This binder has to solve a mixed surface. The site on the target is built mostly from helices, and its greasy side chains, among them Ile3, Val6, Tyr13, Leu17, Ile84 and Val92, sit between charged ones such as Lys2, Lys9, Glu10, Asp78 and Glu88. A polar corner at Asn18 and Asn19 adds groups that want hydrogen bonds. A good partner must cover the greasy patches and also answer each charge with something suitable.

The target is a CZB domain-containing protein from Gammaproteobacteria, possibly a single domain of it. Everything said here about structure and binding comes from computational prediction, not from measurement.

Target sequence: MKIDHVLWKEAIYIHLLNNDDENCVNQHTECRLGKWYYQGEGRKFAGSEAFRRLEEPHKLVHQSGRLALAANMAGDQDAVVKYIQQMEQASVDVIKYIDALHN

The binder is a minibinder of 79 residues, and it meets the target through its helices 2 and 3. Each variant below is built on the baseline, meaning the best design so far.

Starting binder sequence: SSSSKKRYSVAEMIAEAERLKQIAKKNGSSETVRADAEILYRVLQKAKKSGKAEKHHEMLSVEIEFIILELEEEQAKKQ

Backbone model:
């Protein structure tokens, strides 16, 4: 799960280099982590505070990545940098809460 | 560490990514931190090959700085 999350971030950077738009990436509900969270074996952790807290930063990672792609298409490189910073900050929280589930 | 090294050449950015990968390995960094350093390297190679490293220089510099911060944070936790 953590590595799948990191590979999703790599795709954002590759899409930026290719000038792909935000429609090239899925929403947080449709990635492997999202499927695990909403429909898969993740549901067994639903009573855990770490599991509940995972949702918002995970959504924010995907939203920020999509906003970065849209900003790049608009030629707004300052916005690209800000959304990438936001994405990376939220990614730290995603990893933190996944790690908390294994403790 | 300095906040930025202005006007990294593409070769210098790739060398930095390689150095960060080796530091993560030597430190015994988490799998995700090591993967982030690997991604930086791969993104830089793609940017060089496509001729787009200069257009994205600031974004790539942010990624370098983020990995430096991740490595520093992990080292602080190992006290």
């Amino acid at each position: 799960m953590k590595i799948d999350h990191v590979l999703w971030k790599e795709a954002i950077y590759i899409h930026l280099l290719n000038n792909d738009d935000e429609n090239c990436v899925n929403q947080h509900t449709e990635c492997r982590l999202g499927k695990w969270y909403y429909q898969g074996e993740g549901r067994k952790f639903a009573g855990s505070e770490a599991f509940r807290r995972l949702e918002e930063p995970h959504k924010l990672v995907h939203q920020s990545g999509r906003l970065a792609l849209a900003a790049n298409m608009a030629g707004d490189q300052d916005a690209v940098v800000k959304y990438i910073q936001q994405m990376e900050q939220a990614s730290v929280d995603v990893i933190k809460y996944i790690d908390a589930l294994h403790n | 560490s300095s906040s930025s090294k202005k006007r990294y050449s593409v070769a210098e950015m790739i060398a930095e990514a390689e150095r960060l990968k080796q530091i993560a390995k030597k430190n015994g960094s988490s799998e995700t931190v090591r993967a982030d350093a690997e991604i930086l390297y791969r993104v830089l190679q793609k940017a060089k090959k496509s001729g787009k490293a200069e257009k994205h220089h600031e974004m790539l510099s942010v990624e370098i700085e983020f990995i430096i911060l991740e490595l520093e944070e992990e080292q602080a936790k190992k006290q």

The first mutation is Glu31→Val, in helix 2 of the binder. Glu31 packs against the target's Ile3. For the binder in complex with the target, the Glu31→Val variant is predicted to be a strongly affinity-reducing change, so the baseline stands. The model doesn't settle on a reliable placement, so no new contacts can be read. Valine is shorter and uncharged, and probably covers this edge less well.

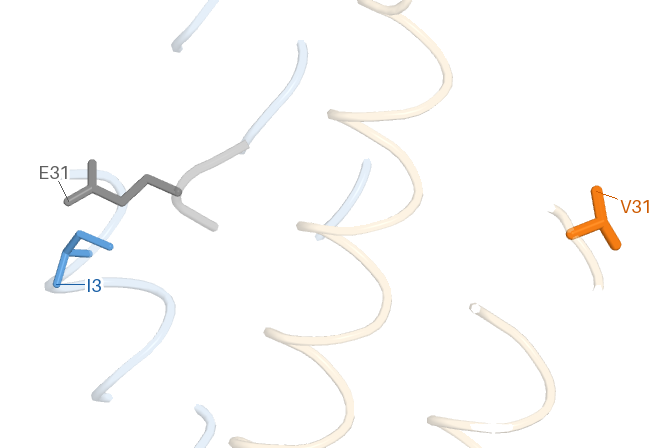
Close-up of Glu31→Val laid onto the earlier design's pose, with the old side chain in gray, the new one in orange and the target's Ile3 in blue. Each close-up shows one of several predicted models, with close polar atoms joined by dashes; a bond that most other predictions lack is treated as absent in the text.

The next variant pairs Lys46→Ile in helix 2 with Phe66→Leu in helix 3. Lys46 lies along the target's Ile14 and Leu17, while Phe66 covers Glu88 and Val92. Provided both mutations are present, the binder's hold on the target is predicted to loosen, and by a large margin. The baseline is kept. The predicted pose is too uncertain to show what replaces the old contacts. Leucine lacks the flat aromatic ring, which may matter, but the pair can't be separated.

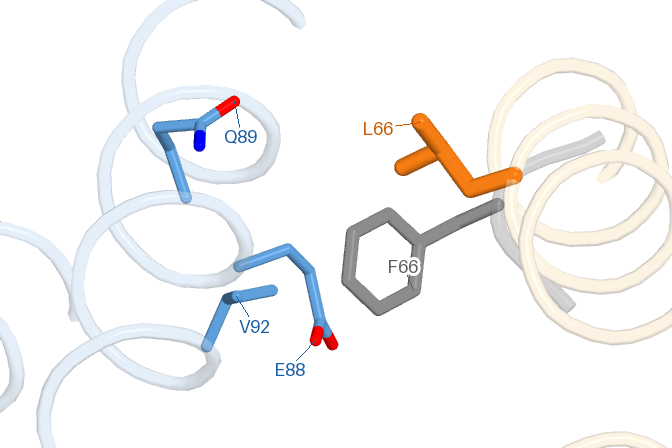
Close-up of Phe66→Leu, with the target's Glu88, Gln89 and Val92.

Now take Arg42→Tyr alone. In helix 2, Arg42 forms a salt bridge with the target's Glu10. Once Arg42→Tyr is in the sequence, predicted affinity is much lower, and Arg42 stays in the baseline. The interface can't be modelled reliably. Tyrosine has no positive charge to offer Glu10, which is the likely cost.

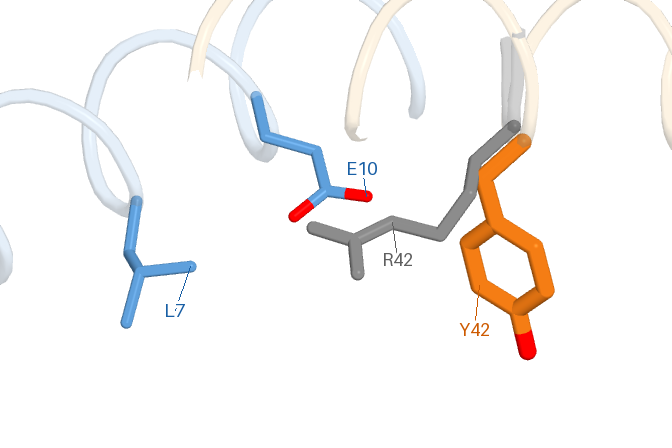
Close-up of Arg42→Tyr laid onto the earlier design's pose, with the target's Leu7 and Glu10.

Four mutations come together next: Arg42→Lys, Ala47→Arg, Lys52→Thr and Glu63→Asp. Arg42 pairs with Glu10, and Ala47 packs on Leu17. Lys52 hydrogen-bonds to the backbone of Leu17. Glu63 packs on Tyr13 but also lies near Glu88, a like charge. Introducing this set into the binder lowers its predicted affinity for the target severely, and none of it is carried forward. No dependable pose emerges, and the blame can't be divided. One plausible contributor is the bulky, charged arginine at position 47, where a small alanine meets a greasy leucine.

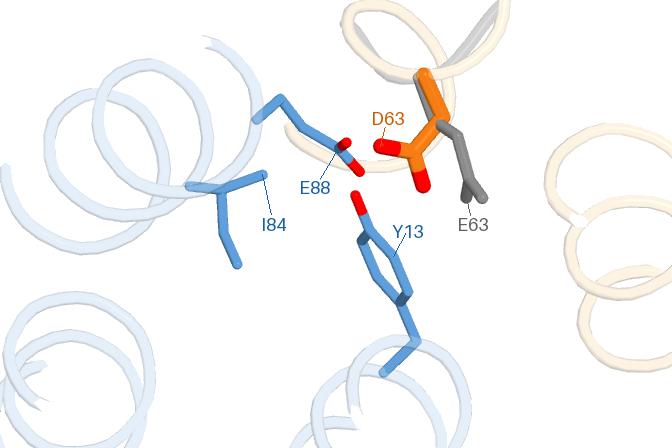
Close-up of Glu63→Asp laid onto the earlier design's pose, with the target's Tyr13, Ile84 and Glu88.

Another group of four is Ala35→Glu, Ile39→Glu, His56→Val and Met59→Ile. Ala35 makes only slight contact with Ile3 and Val6, and Ile39 packs on Val6 and Glu10. His56 packs on Leu16 and Leu17 and hydrogen-bonds to the backbone of Leu16. Met59 fills the space among Tyr13, Leu16 and Ile84. Now, when it comes to these four, predicted binding to the target gets worse, and the baseline is unchanged. This time the contacts are readable. Glu35 packs on Val6, Glu39 shifts to Glu10 and Tyr13, Val56 keeps only Leu17, and Ile59 keeps its neighbors and adds Val80. A likely weakness is Glu39, which brings a negative charge up to Glu10.

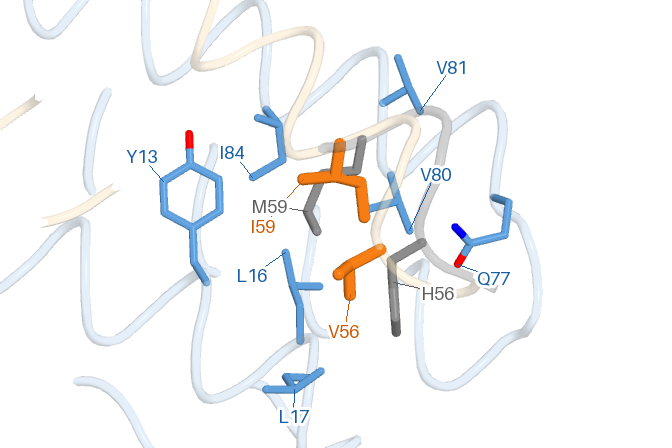
Close-up of Met59→Ile and His56→Val, with the target's Tyr13, Leu16, Leu17, Gln77, Val80, Val81 and Ile84.

Two tyrosines enter helix 2 in the next variant, Ala35→Tyr and Lys46→Tyr. Ala35 has its light contact with Ile3 and Val6, and Lys46 packs on Ile14 and Leu17. Our calculations indicate that the pair strongly disfavors complex formation with the target, so the baseline remains. The new side chains can't be placed with any certainty. Tyrosine is far larger than alanine, so crowding at position 35 is a reasonable suspicion.

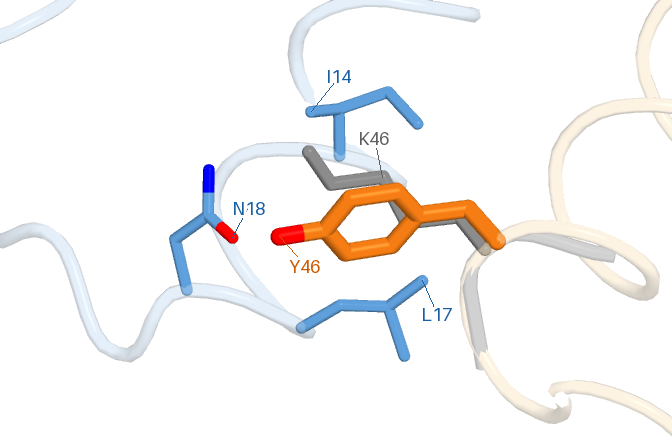
Close-up of Lys46→Tyr laid onto the earlier design's pose, with the target's Ile14, Leu17 and Asn18.

Arg42 returns in a variant that joins Arg42→Trp with Val43→Leu. The arginine holds Glu10, and its neighbor Val43 packs on Tyr13. For the binder in complex with the target, this double variant is predicted to be a heavily affinity-reducing change, and neither mutation is kept. Its contacts can't be resolved. Like tyrosine, tryptophan gives Glu10 no positive charge, though the part played by leucine is unknown.

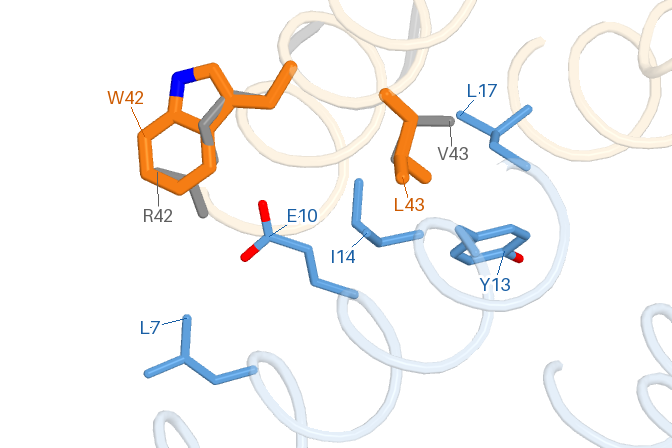
Close-up of Val43→Leu and Arg42→Trp laid onto the earlier design's pose, with the target's Leu7, Glu10, Tyr13, Ile14 and Leu17.

Next come Ile39→Trp, Lys52→Asp, Lys55→Leu and His56→Ile. Ile39 packs on Val6 and Glu10. Lys52 and His56 hydrogen-bond to the backbones of Leu17 and Leu16, and Lys55 hydrogen-bonds to Asn19. Provided all four are present, the binder's hold on the target is predicted to loosen greatly, and the baseline doesn't move. The model offers no trustworthy interface. Leucine and isoleucine side chains can't hydrogen-bond, so polar contacts near the Asn19 corner are probably lost.

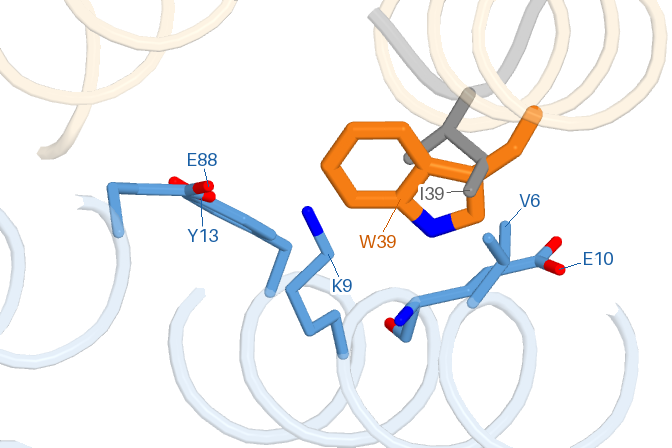
Close-up of Ile39→Trp, with the target's Val6, Lys9, Glu10, Tyr13 and Glu88.

The following variant combines Asp36→Gly, Lys55→Pro, His56→Tyr and Phe66→Leu. Asp36 forms a salt bridge with the target's Lys9, while the other three make the contacts already described. Once these mutations are in the sequence, predicted affinity is far lower, and all four are dropped. Again the pose is unreliable. Glycine and proline both tend to weaken helices, and these positions are helical, so damage to the binder's own fold may contribute.

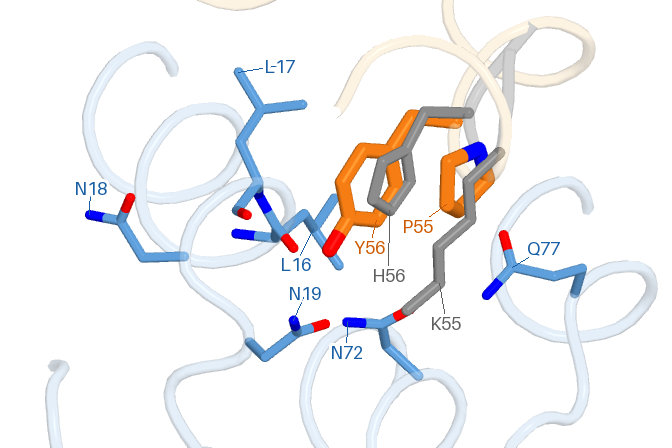
Close-up of His56→Tyr and Lys55→Pro laid onto the earlier design's pose, with the target's Leu16, Leu17, Asn18, Asn19, Asn72 and Gln77.

Position 63 now changes by itself, Glu63→Gly. In helix 3, Glu63 packs on Tyr13 and sits close to the like-charged Glu88. Introducing Glu63→Gly into the binder raises its predicted affinity for the target, and Gly63 joins the baseline. Glycine hardly reaches Tyr13. Elsewhere, Asp36 now also packs on Val6 and His56 hydrogen-bonds to Gln77, though Glu70 comes near Glu88. Relief from the repulsion between Glu63 and Glu88 is the likely gain.

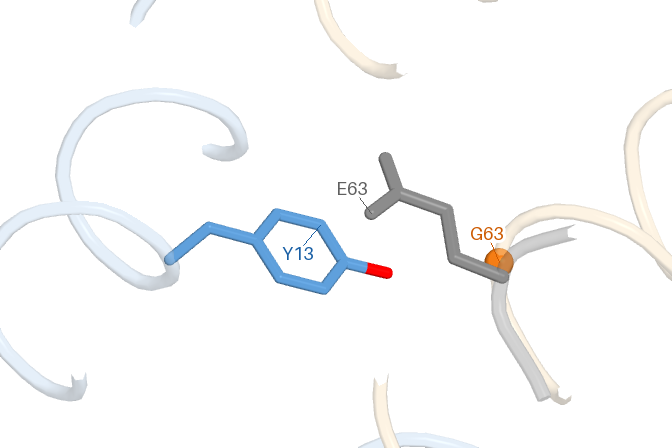
Close-up of Glu63→Gly, with the target's Tyr13.

On that new baseline, two acids are replaced: Asp36→Asn and Glu58→Arg. Asp36 packs on Val6 and pairs with Lys9. Glu58, in helix 3, packs on Val81 but sits near Asp78, another acid. Now, when it comes to this pair, predicted binding to the target gets better, and both are carried forward. Asn36 keeps Val6 and trades the salt bridge for a hydrogen bond to Lys9. Arg58 keeps Val81 and forms a salt bridge with Asp78. Turning a repulsion into an attraction at position 58 is the likelier source of the gain, although the two aren't tested apart.

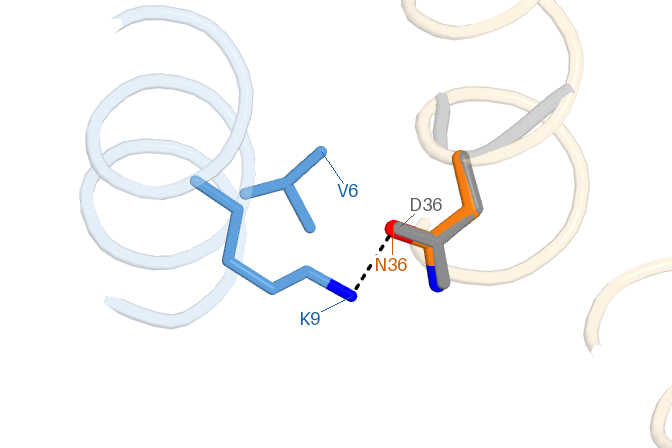
Close-up of Asp36→Asn, with the target's Val6 and Lys9.

Two more arginines are tried in Ser50→Arg, at the end of helix 2, and Leu69→Arg, in helix 3. Neither original residue has a lasting contact with the target. Our calculations indicate that the pair is roughly neutral toward complex formation with the target, and the baseline stays as it is. Arg50 hydrogen-bonds to Asn18 and Arg69 to Gln89. New polar contacts at the rim may be offset by the cost of stripping water from them.

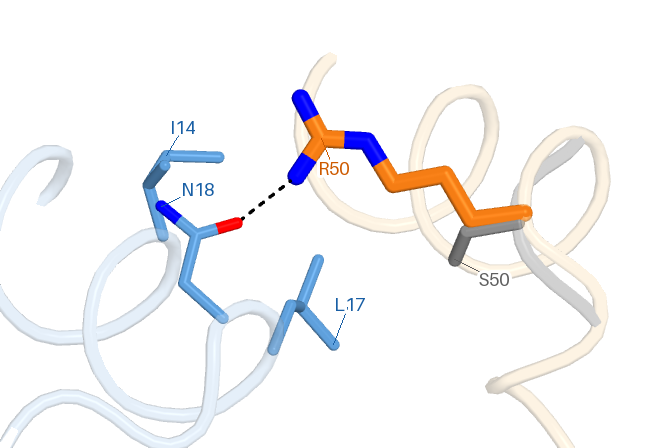
Close-up of Ser50→Arg, with the target's Ile14, Leu17 and Asn18.

The next set is Glu31→Asp, Ile39→Lys, Lys52→Pro and Phe66→Tyr. Glu31 packs on Ile3, and Ile39 on Val6, Lys9 and Glu10. Lys52 hydrogen-bonds to the Leu17 backbone, and Phe66 now packs on Glu88 and Gln89. For the binder in complex with the target, this variant is predicted to be an affinity-reducing change, and it is set aside. Asp31 scarcely meets Ile3, and Pro52 loses its contact altogether. Lys39 gains a salt bridge with Glu88 but lies close to Lys9, while Tyr66 adds a hydrogen bond to Gln89. The lost lysine contact at position 52 probably hurts, but the set hides individual effects.

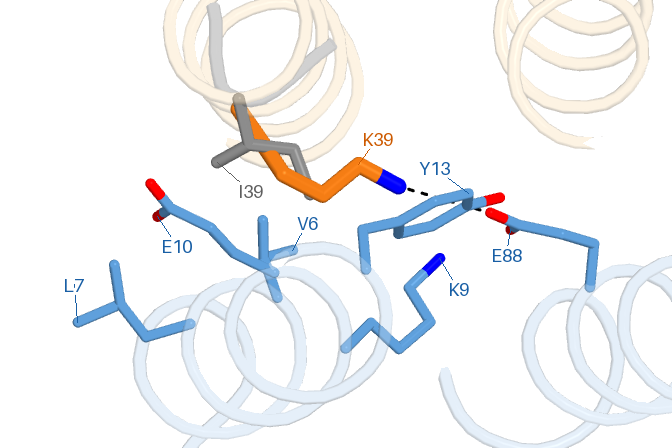
Close-up of Ile39→Lys, with the target's Val6, Leu7, Lys9, Glu10, Tyr13 and Glu88.

Ser50→Arg reappears, now with Lys5→Leu, Met13→Lys and Leu40→Met. Position 5 is in a loop, 13 in helix 1, and 40 and 50 in helix 2. None of the four original residues has a steady contact with the target. Provided all four are present, the binder's hold on the target is predicted to tighten, and they all enter the baseline. Met40 packs on Tyr13, Arg50 hydrogen-bonds to Asn18, and Val62 also reaches Ile84. Positions 5 and 13 still touch nothing on the target. The added greasy contact at Tyr13 may help, but no single mutation can claim the gain.

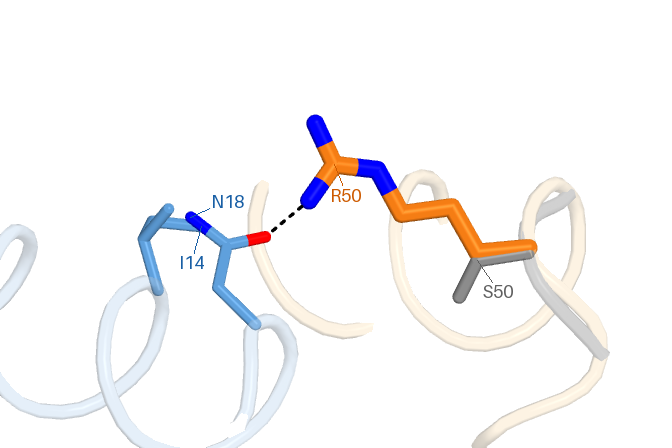
Close-up of Ser50→Arg, with the target's Ile14 and Asn18.

Consider next Met40→Ile, Lys55→Phe, Val62→Ala and Glu73→Met. Met40 packs on Tyr13, Lys55 hydrogen-bonds to Asn19, Val62 packs on Ile84 and Gln85, and Glu73 forms a salt bridge with Lys96. Once these are in the sequence, predicted affinity is much lower, and the baseline is retained. Ile40 still packs on Tyr13, but Phe55 makes only passing contact around Asn19, Ala62 falls short of Ile84, and Met73 touches nothing. The set probably suffers from losing polar and greasy contacts at once.

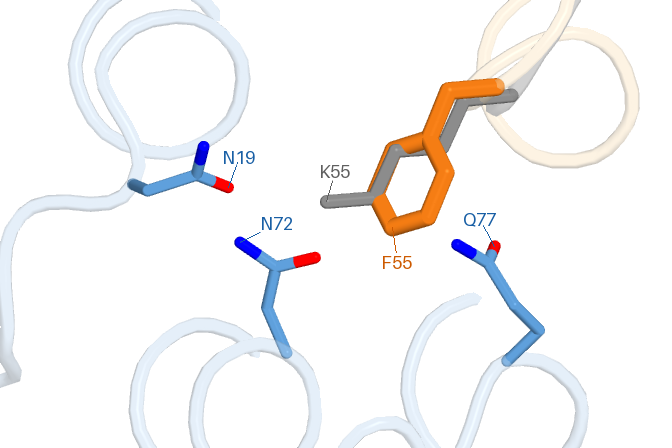
Close-up of Lys55→Phe, with the target's Asn19, Asn72 and Gln77.

Lys46→Glu is paired with Ile67→Ala. Lys46 packs on Ile14 and Leu17, whereas Ile67, in helix 3, has no steady contact with the target. Introducing both into the binder roughly keeps its predicted affinity for the target, and neither is adopted. Glu46 still packs on the same two residues, which suggests that the carbon chain matters more here than the charge.

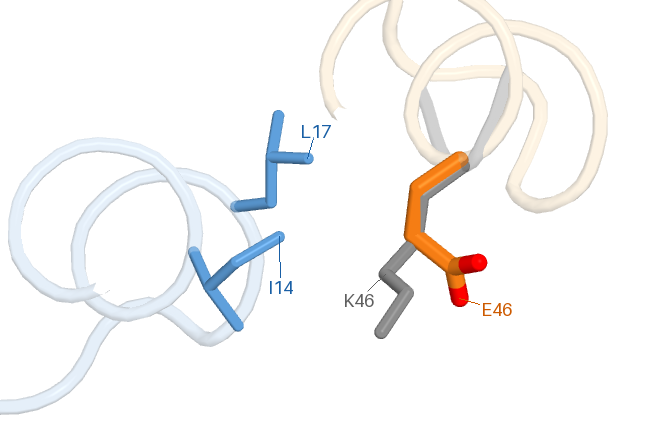
Close-up of Lys46→Glu, with the target's Ile14 and Leu17.

Glu70→Gly is a single change in helix 3, where Glu70 only grazes Val92. Now, when it comes to Glu70→Gly, predicted binding to the target stays about where it was, and Glu70 is kept. Gly70 has no steady contact. Little was there to lose, which fits the result.

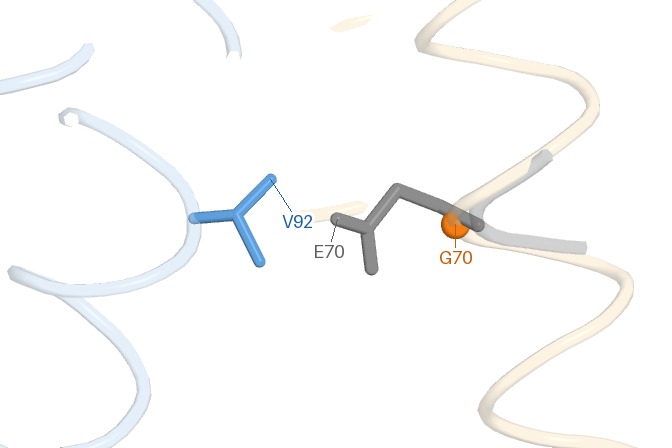
Close-up of Glu70→Gly, with the target's Val92.

One more variant joins Tyr8→Met, in a loop, with Ile39→Met. Tyr8 doesn't steadily touch the target, and Ile39 packs on Val6, Lys9 and Glu10. Our calculations indicate that the pair is close to neutral toward complex formation with the target, so the baseline doesn't change. Met39 keeps all three neighbors and adds Tyr13, while a few contacts at other positions disappear. One greasy side chain seems able to stand in for another here.

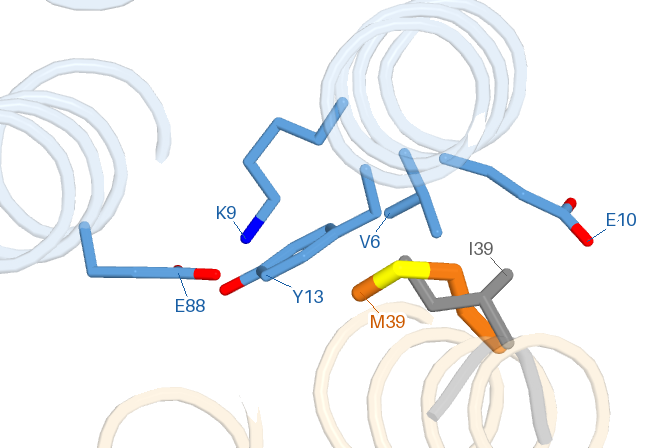
Close-up of Ile39→Met, with the target's Val6, Lys9, Glu10, Tyr13 and Glu88.

The best design overall is therefore the baseline with Leu5, Lys13, Asn36, Met40, Arg50, Arg58 and Gly63, and it is predicted to bind far better than the starting binder.

Final binder sequence: SSSSLKRYSVAEKIAEAERLKQIAKKNGSSETVRANAEIMYRVLQKAKKRGKAEKHHRMLSVGIEFIILELEEEQAKKQ

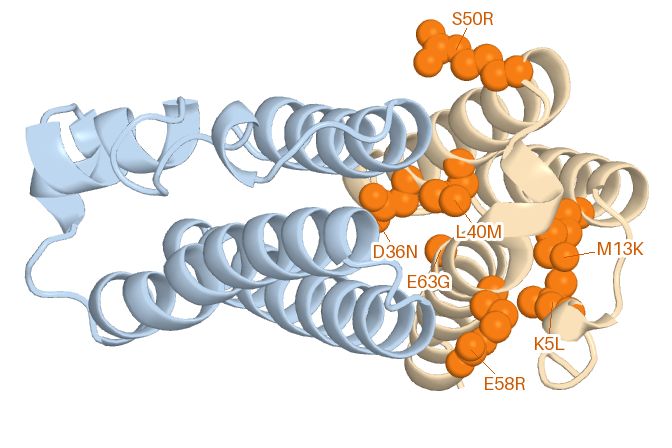
The whole final complex, with the target in pale blue, the binder in pale orange, and the side chains that differ from the start as orange spheres.

What does this target want from a binder? The predictions favor matching charge first. Position 42 calls for arginine opposite Glu10: tyrosine alone is costly, and tryptophan and lysine appear only in losing groups. Position 58 suits a positive side chain facing Asp78, though its gain came alongside Asn36. Position 63 is better without an acid near Glu88. At position 31, glutamate is worth keeping, since valine alone does badly.

The greasy contacts come next. Position 39 accepts isoleucine or methionine against Val6, and its charged replacements occur only in losing groups. Positions 40, 43, 59 and 62 supply greasy packing around Tyr13 and Ile84, and Phe66 covers Glu88 and Gln89. Position 46 needs a chain that lies along Ile14 and Leu17, and lysine and glutamate both manage this.

Near Leu16, Leu17 and Asn19, the safer choice is to keep Lys52, Lys55 and His56, because every replacement tried there sits in a losing group. That evidence is shared among several mutations, so it is a caution, not proof. Above all, avoid placing acids beside Asp78 or Glu88, removing the positive charge that faces Glu10, or giving up several contacts at once.